# Minibinder variants against X-prolyl aminopeptidase 2

Target, X-prolyl aminopeptidase 2 (Euteleostomi): MAQAHWGCCPWLVLLCALGAWGHPKSVDLTAEDVRNCLISPPYLPVTVVNTTAQLTALRQQMHIQNLFAYIIPETDAHMSEYIGTRDKRRAWMTGFTGSAGTAVVTMGKAGLWTDSRYWTQAERQMDCNWELHKEVDTASIVVWLLTEVPAGKRVGFDPFLFSIGMFFPFLHLSTATRVTQPLW

Starting minibinder: MIVLAFDQDGFDVEIIIDPARRTVTATITYKGDERVLIFRMDGGDDYAFAREVWREIYRTMRQMLREH

A model of the two together, with the target as the first chain:
């Protein structure tokens, strides 16, 4: 990691040649330029997509259909050929254009689960409406939903996008919790 | 208790996973007709069980479509 050293890159050398510039040291650029939602106001790189309108629209549809949460999984290449714009829903909703990951929206929160290939990209593309969950296991989505969704509220999905692989963890984790049930 | 739901081609499908009762209940509604499927979890292969649940839901939807 040698980026942002004084005089180390042609771009920085050009800036130094234009005089004594007191602009911020690019020490922040030794890390990739990513959002920071923990400060006020948040830092959002220019590659970030504002997702507020998309979330509002989705939550209006969720209310109409009596859904508290909605799952937007990744699509495989074969399914995307048959369903067209459905495979673009996750990208439109989150701003995230990586090829792997699942988005989940509740009436109050929104999260993206993806693997380490895409964590930095997600932090460059998503605004602060979105929580990045750095876990590849579908079980983490189910655990999160068990925490965030009130009992009896409905979790929706598009059946053309939702696979048996997504359904199995719901079944499996529910079975694991029932080992604590009384045996009478 | 987890409640999953989807809407497809006029079908409303609600899937309730109840670990306390060891059941999965699918309620399928189409044009005023309602079918209820109850699956019991018997401790066997959970993936095969999940496949059977999904297969039976779609089989039932096709049957209801033919009946209308």
């Amino acid at each position: 990691m040698a980026q942002a050293h004084w005089g180390c890159c042609p771009w920085l050398v050009l800036l130094c040649a234009l005089g004594a510039w007191g602009h911020p040291k690019s020490v922040d650029l030794t890390a990739e330029d990513v959002r920071n939602c923990l400060i006020s106001p948040p830092y959002l790189p220019v590659t970030v997509v504002n997702t507020t309108a998309q979330l509002t629209a989705l939550r209006q549809q969720m209310h109409i259909q009596n859904l508290f949460a909605y799952i937007i999984p990744e699509t495989d290449a074969h399914m995307s050929e048959y369903i067209g714009t459905r495979d673009k829903r996750r990208a439109w909703m989150t701003g995230f254009t990586g090829s792997a990951g699942t988005a989940v929206v509740t009436m109050g929160k929104a999260g993206l689960w993806t693997d380490s290939r895409y964590w930095t990209q997600a932090e460059r593309q998503m605004d602060c409406n979105w929580e990045l969950h750095k876990e590849v296991d579908t079980a983490s989505i189910v655990v999160w939903l068990l925490t965030e969704v009130p009992a009896g509220k409905r979790v929706g999905f598009d059946p053309f996008l939702f696979s048996i692989g997504m359904f199995f963890p719901f079944l499996h984790l529910s079975t694991a919790t029932r080992v604590t049930q009384p045996l009478w | 208790m987890i409640v999953l739901a989807f809407d497809q081609d006029g079908f409303d499908v609600e899937i309730i996973i109840d670990p306390a009762r060891r059941t999965v209940t699918a309620t399928i509604t189409y044009k005023g007709d309602e079918r209820v499927l109850i699956f019991r979890m018997d401790g066997g292969d959970d993936y095969a069980f999940a496949r059977e649940v999904w297969r039976e839901i779609y089989r039932t939807m096709r049957q209801m479509l033919r009946e209308h």

All structures and outcomes described here were computed, and none was measured in an experiment.

## The helix and the second strand

The first variant, D46H in the binder's helix, probably made no real difference to predicted affinity. D46 lay against target F168, and histidine did the same, while binder loop residue M41 picked up a contact with target T175. The contact with F168 apparently did not depend on a negative charge. The starting design remained the reference, meaning the best design so far, from which each variant was made and against which it was judged.

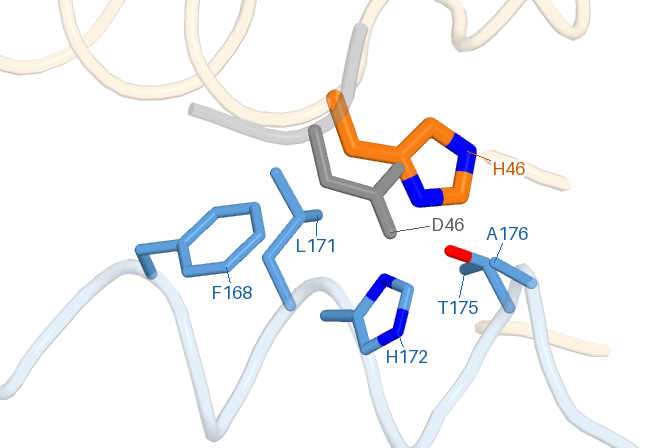
D46H near target F168, L171 and H172, with the old side chain in gray, the new one in orange and target residues in blue. Each close-up shows one of several predicted models, with close polar atoms joined by dashes; the text counts only contacts that most of the models share.

With E14Y included in its second strand, the binder was predicted to underperform the reference. E14 had formed a salt bridge with target R154, whereas tyrosine only rested against that arginine. The neighbouring bridge from binder D12 to R154 also disappeared, although binder M41 again reached target T175. A neutral ring seemed a poor substitute for charge pairing, and the change was dropped.

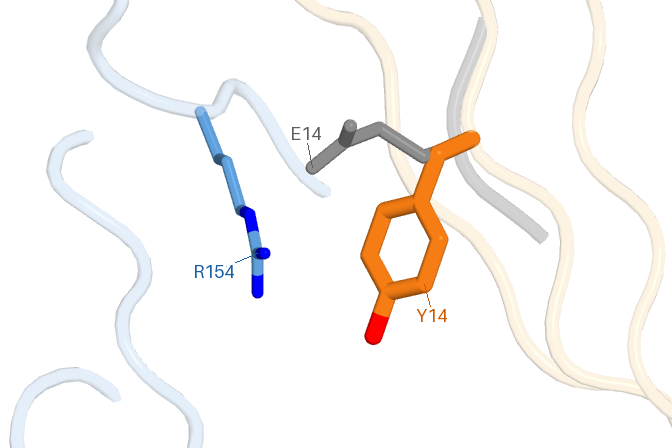
E14Y shown with target R154.

In silico, the affinity of the helix variant Y58F was on par with the reference. Y58 only grazed target P159, and phenylalanine, which lacks the hydroxyl, settled against it more fully. Binder M41 gained target T175, but binder A50 and R51 both lost touch with target I164. These shifts may have offset one another, and tyrosine was kept.

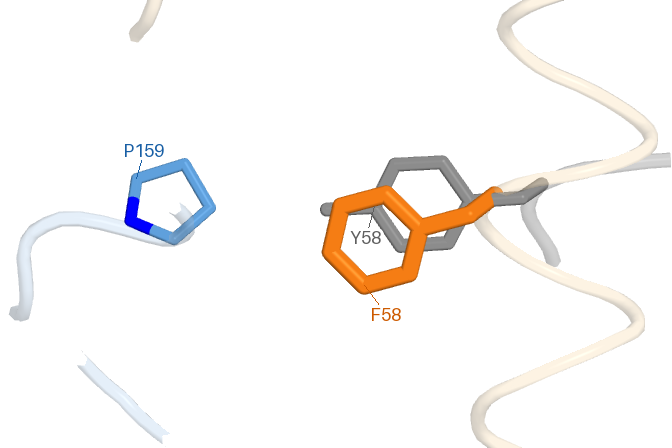
Y58F shown with target P159.

## The first two strands

Owing to D7R, in the first strand, the modelled complex strengthened. D7 had made only a glancing contact with target P159, while the longer arginine reached target Q65. This placed a positive charge close to target R154, normally an unfavourable pairing, and binder A50 lost its contact with target I164. The new contact with Q65 plausibly outweighed both costs. D7R was carried forward, and this variant became the reference.

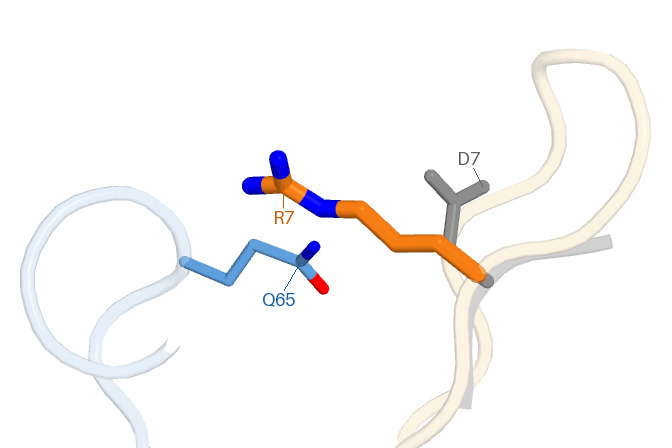
D7R shown with target Q65.

What D12E produced in the second strand was essentially unaltered predicted binding. D12 had been salt-bridged to target R154, but glutamate, with the same charge and one more methylene, found no lasting partner. Binder A5 also lost contact with R154. The bridge from position 12 therefore looked dispensable, at least while binder E14 was present. The change was not kept.

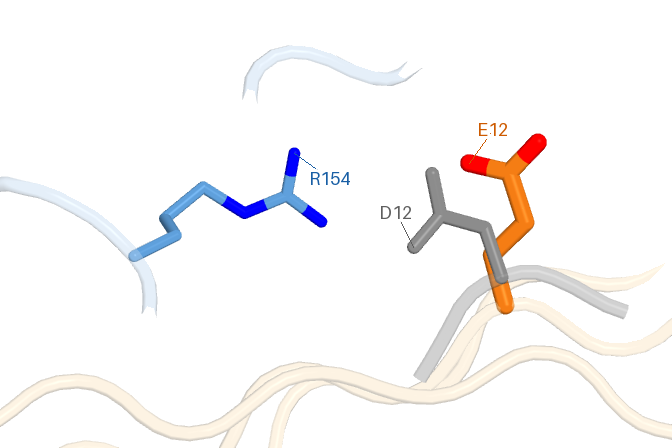
D12E shown with target R154.

The affinity prediction for Q8M, in the first strand, showed no departure from the reference. Glutamine sat against target P159, and methionine touched both P159 and F160. A nonpolar side chain suits proline and phenylalanine in principle, but the extra contact brought no evident benefit here. Q8 stayed.

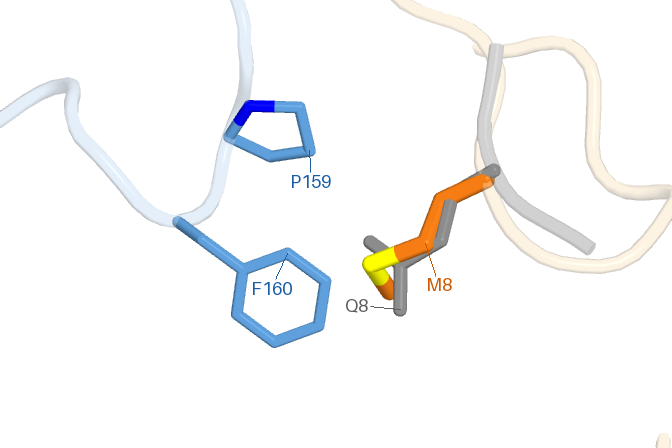
Q8M shown with target P159 and F160.

The computed reading of L4P, also in the first strand, was a probable large loss of affinity. L4 had nestled among target V155, F167 and F170, and with proline the binder could not be placed reliably, so no new contacts could be read. In the starting design, the flanking binder residues V3 and A5 made backbone hydrogen bonds to the target strand carrying V155 and F157. Proline lacks an amide hydrogen and restricts the backbone, so it likely disturbed this pairing as well as removing leucine's packing. It was discarded.

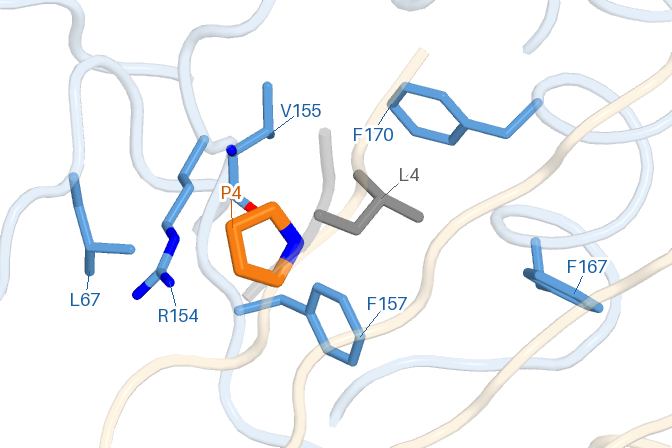
L4P shown with target V155, F157, F167 and F170.

As long as it carried E14W in the second strand, the binder was expected to fall far below the reference. Tryptophan lay against target R154 in place of the glutamate's salt bridge, and the bridge from binder D12 was lost too. This repeated the pattern seen with tyrosine. Since losing the D12 bridge had been tolerated in D12E, the likelier cause was the loss of the E14 bridge, or of both together. E14 was retained.

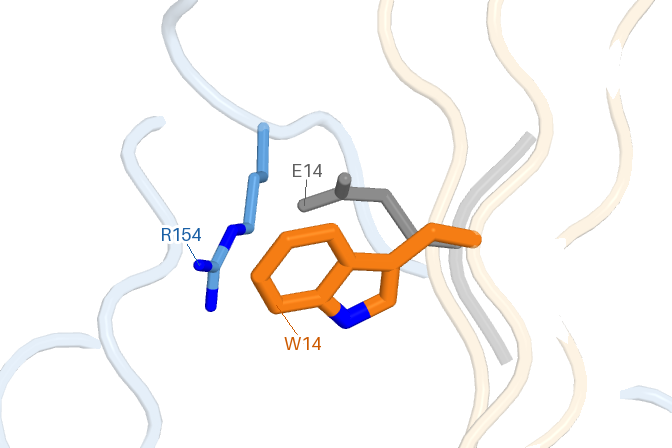
E14W shown with target R154.

## The hydrophobic face and its periphery

In silico, the helix variant Y47M matched the reference in affinity. Tyrosine had spanned target I164 and F168, whereas methionine kept only F168. Binder A50 regained contact with I164, which may have made up the difference. An aromatic ring did not seem essential at this position, but the reference was left as it was.

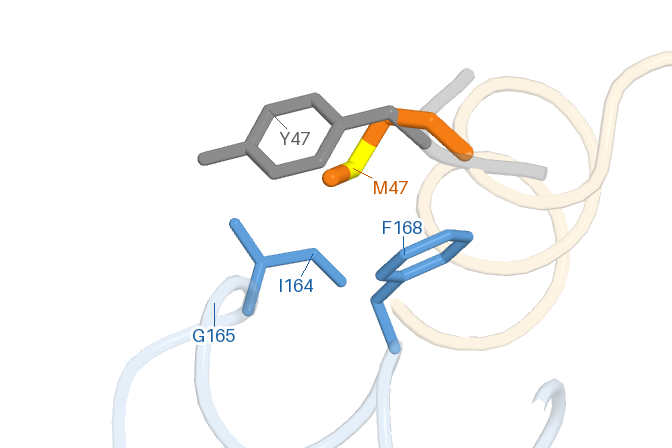
Y47M shown with target I164, G165 and F168.

Owing to F6E, in the first strand, the predicted complex weakened greatly. F6 had rested on target F157 and P159, and the glutamate variant gave no trustworthy binding arrangement. Placing a carboxylate against this nonpolar surface would strip it of water without supplying a countercharge, which, along with the loss of the ring, could account for the result. The change was rejected.

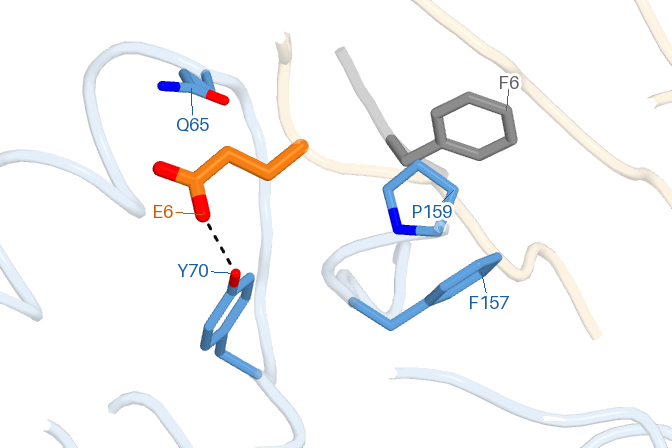
F6E shown with target Q65, Y70, F157 and P159.

What L4M produced in the same strand was much the same predicted binding as before. Leucine had contacted target V155, F167 and F170. Methionine kept V155 and F170 and exchanged F167 for F157 and F162. Nearby, binder I17 gained target F167, while binder V53 and W54 lost it. Position 4 thus appeared to accept a flexible hydrophobic residue that, unlike proline, suits a regular strand. Leucine stayed in the reference.

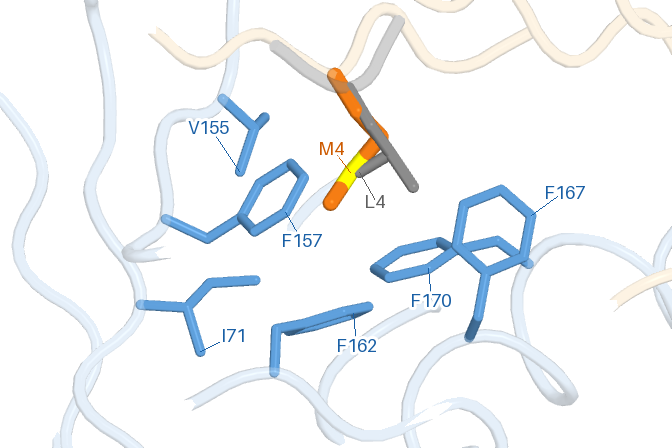
L4M shown with target V155, F157, F162, F167 and F170.

For R22W, in the third strand, the affinity prediction registered no real shift from the reference. Neither arginine nor tryptophan held a persistent contact with the target, and elsewhere binder A5 lost touch with target R154. A large hydrophobic side chain presumably had little to offer where it met no target surface. The change was not carried forward.

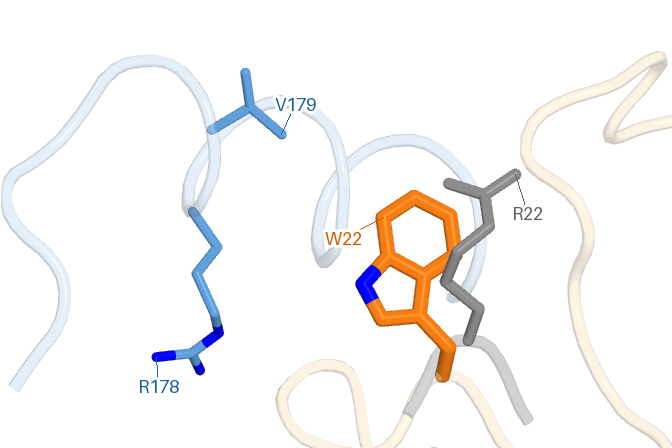
R22W shown with target R178 and V179.

F6D, back in the first strand, read as a probable steep drop in predicted affinity. The phenylalanine that had covered target F157 and P159 was gone, and the modelled placement of the binder was too uncertain to interpret. Aspartate fared as glutamate had, suggesting that this site disfavours an acid of either length. These variants did not separate the cost of adding charge from that of removing the ring. F6 was kept.

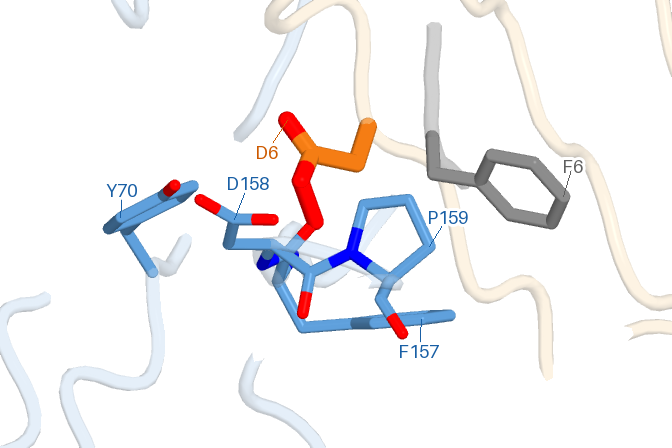
F6D shown with target Y70, F157, D158 and P159.

## The N-terminal end and the target's aromatic patch

With I2M included at the start of the first strand, the binder was predicted to outbind the reference. Isoleucine had touched target L146 and F170, and methionine preserved both contacts while extending to target L145. Its longer, unbranched side chain probably fitted more of the nonpolar surface offered by these helical residues. I2M joined D7R in the new reference.

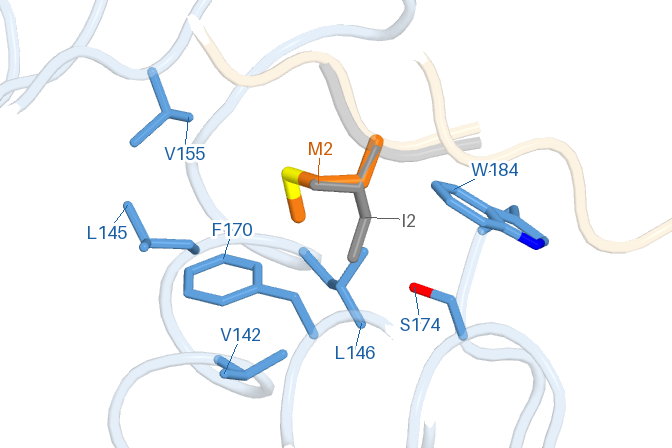
I2M shown with target L145, L146 and F170.

In silico, the affinity of the helix variant W54V improved over the reference. Tryptophan had contacted target F157, F162, I164 and F167. Valine gave up F157, kept the others and added S163. Around it, binder F6 and I15 gained target F162, and binder I17 gained target F167, while target R154 lost both its contact with binder A5 and its bridge to binder D12.

One interpretation is that the bulky indole had held neighbouring side chains away from the target, and that valine let them close in. W54V was carried forward with I2M and D7R as the reference.

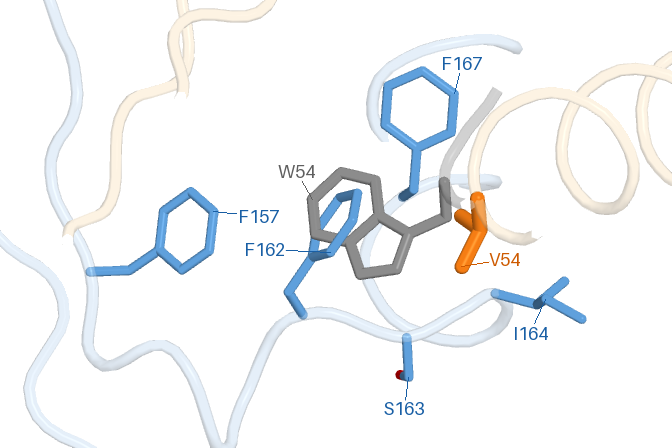
W54V shown with target F157, F162, S163, I164 and F167.

Owing to I17W, in the second strand, the modelled complex became much weaker. I17 had fitted against target F167, F170 and L171, but tryptophan kept no stable target contact and the whole binder shifted. Binder M2 lost target F170, binder L4 lost target F157, and binder F6 lost target F162, while binder D46 gained target H172. The indole was probably too large for the space, disturbing packing well beyond its own position. The change was dropped.

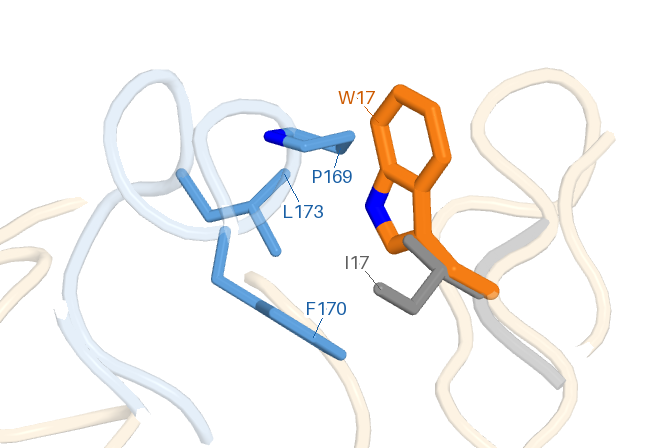
I17W shown with target P169, F170 and L173, with the old binder laid onto the new pose.

What I57A produced in the helix was far weaker predicted binding. Both isoleucine and alanine touched target F162. Binder V54 lost target I164, and binder D12 recovered its bridge to target R154. These modest differences did not explain the size of the decline. Alanine may have covered less of F162 or supported the helix less well against the binder's own strands. I57 was retained.

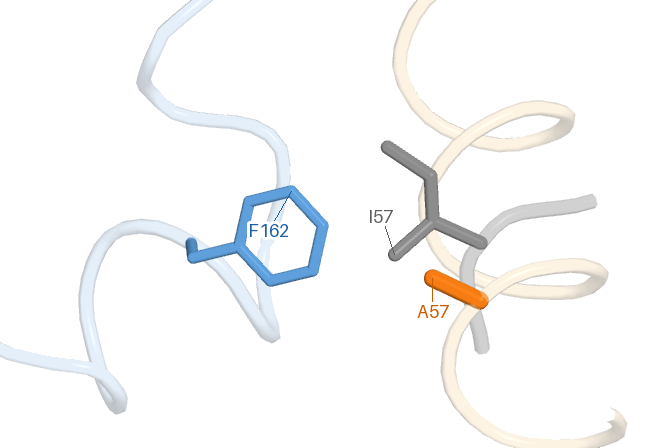
I57A shown with target F162.

## The whole interface

The best design overall was I2M/D7R/W54V. It was predicted to bind far better than the starting design, and its interface was modelled with confidence.

Final sequence: MMVLAFRQDGFDVEIIIDPARRTVTATITYKGDERVLIFRMDGGDDYAFAREVVREIYRTMRQMLREH

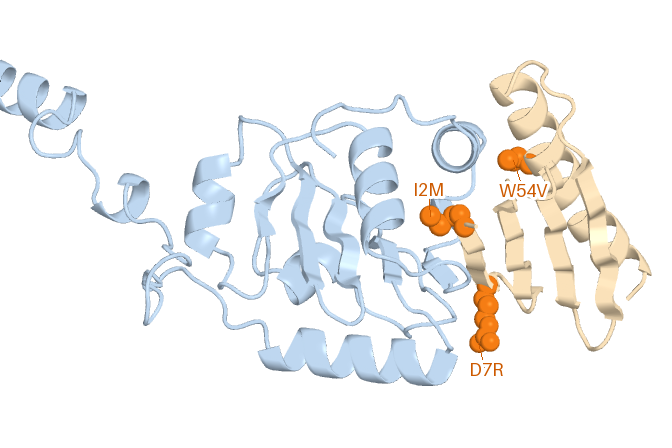
The whole final complex, with the target in pale blue, the binder in pale orange and the side chains of I2M/D7R/W54V as orange spheres.

## What the target wants from a binder

The predictions favoured a binder strand paired with the target's strand, through backbone hydrogen bonds from binder V3 and A5 to target V155 and F157. Hydrophobic side chains alternated with these residues. Methionine was preferred to isoleucine at binder position 2, beside target L146 and F170. Leucine or methionine served at position 4, and phenylalanine at position 6 covered target F157, P159 and F162.

Across the target's nonpolar patch, the predictions favoured fit over bulk. Binder I17 suited target F167, F170 and L171, valine was preferred to tryptophan at binder position 54, and isoleucine was much preferred to alanine at position 57, next to target F162.

Among polar contacts, they favoured glutamate at binder position 14 opposite target R154, and arginine at position 7, which in the final model hydrogen-bonded to target Q65 and lay against target Y82. Binder positions 8, 12, 22, 46, 47 and 58 each tolerated the one substitution tried, without predicted gain. The binder changes to avoid, according to the predictions, were proline at position 4, an acid at 6, an aromatic ring at 14, tryptophan at 17 and alanine at 57.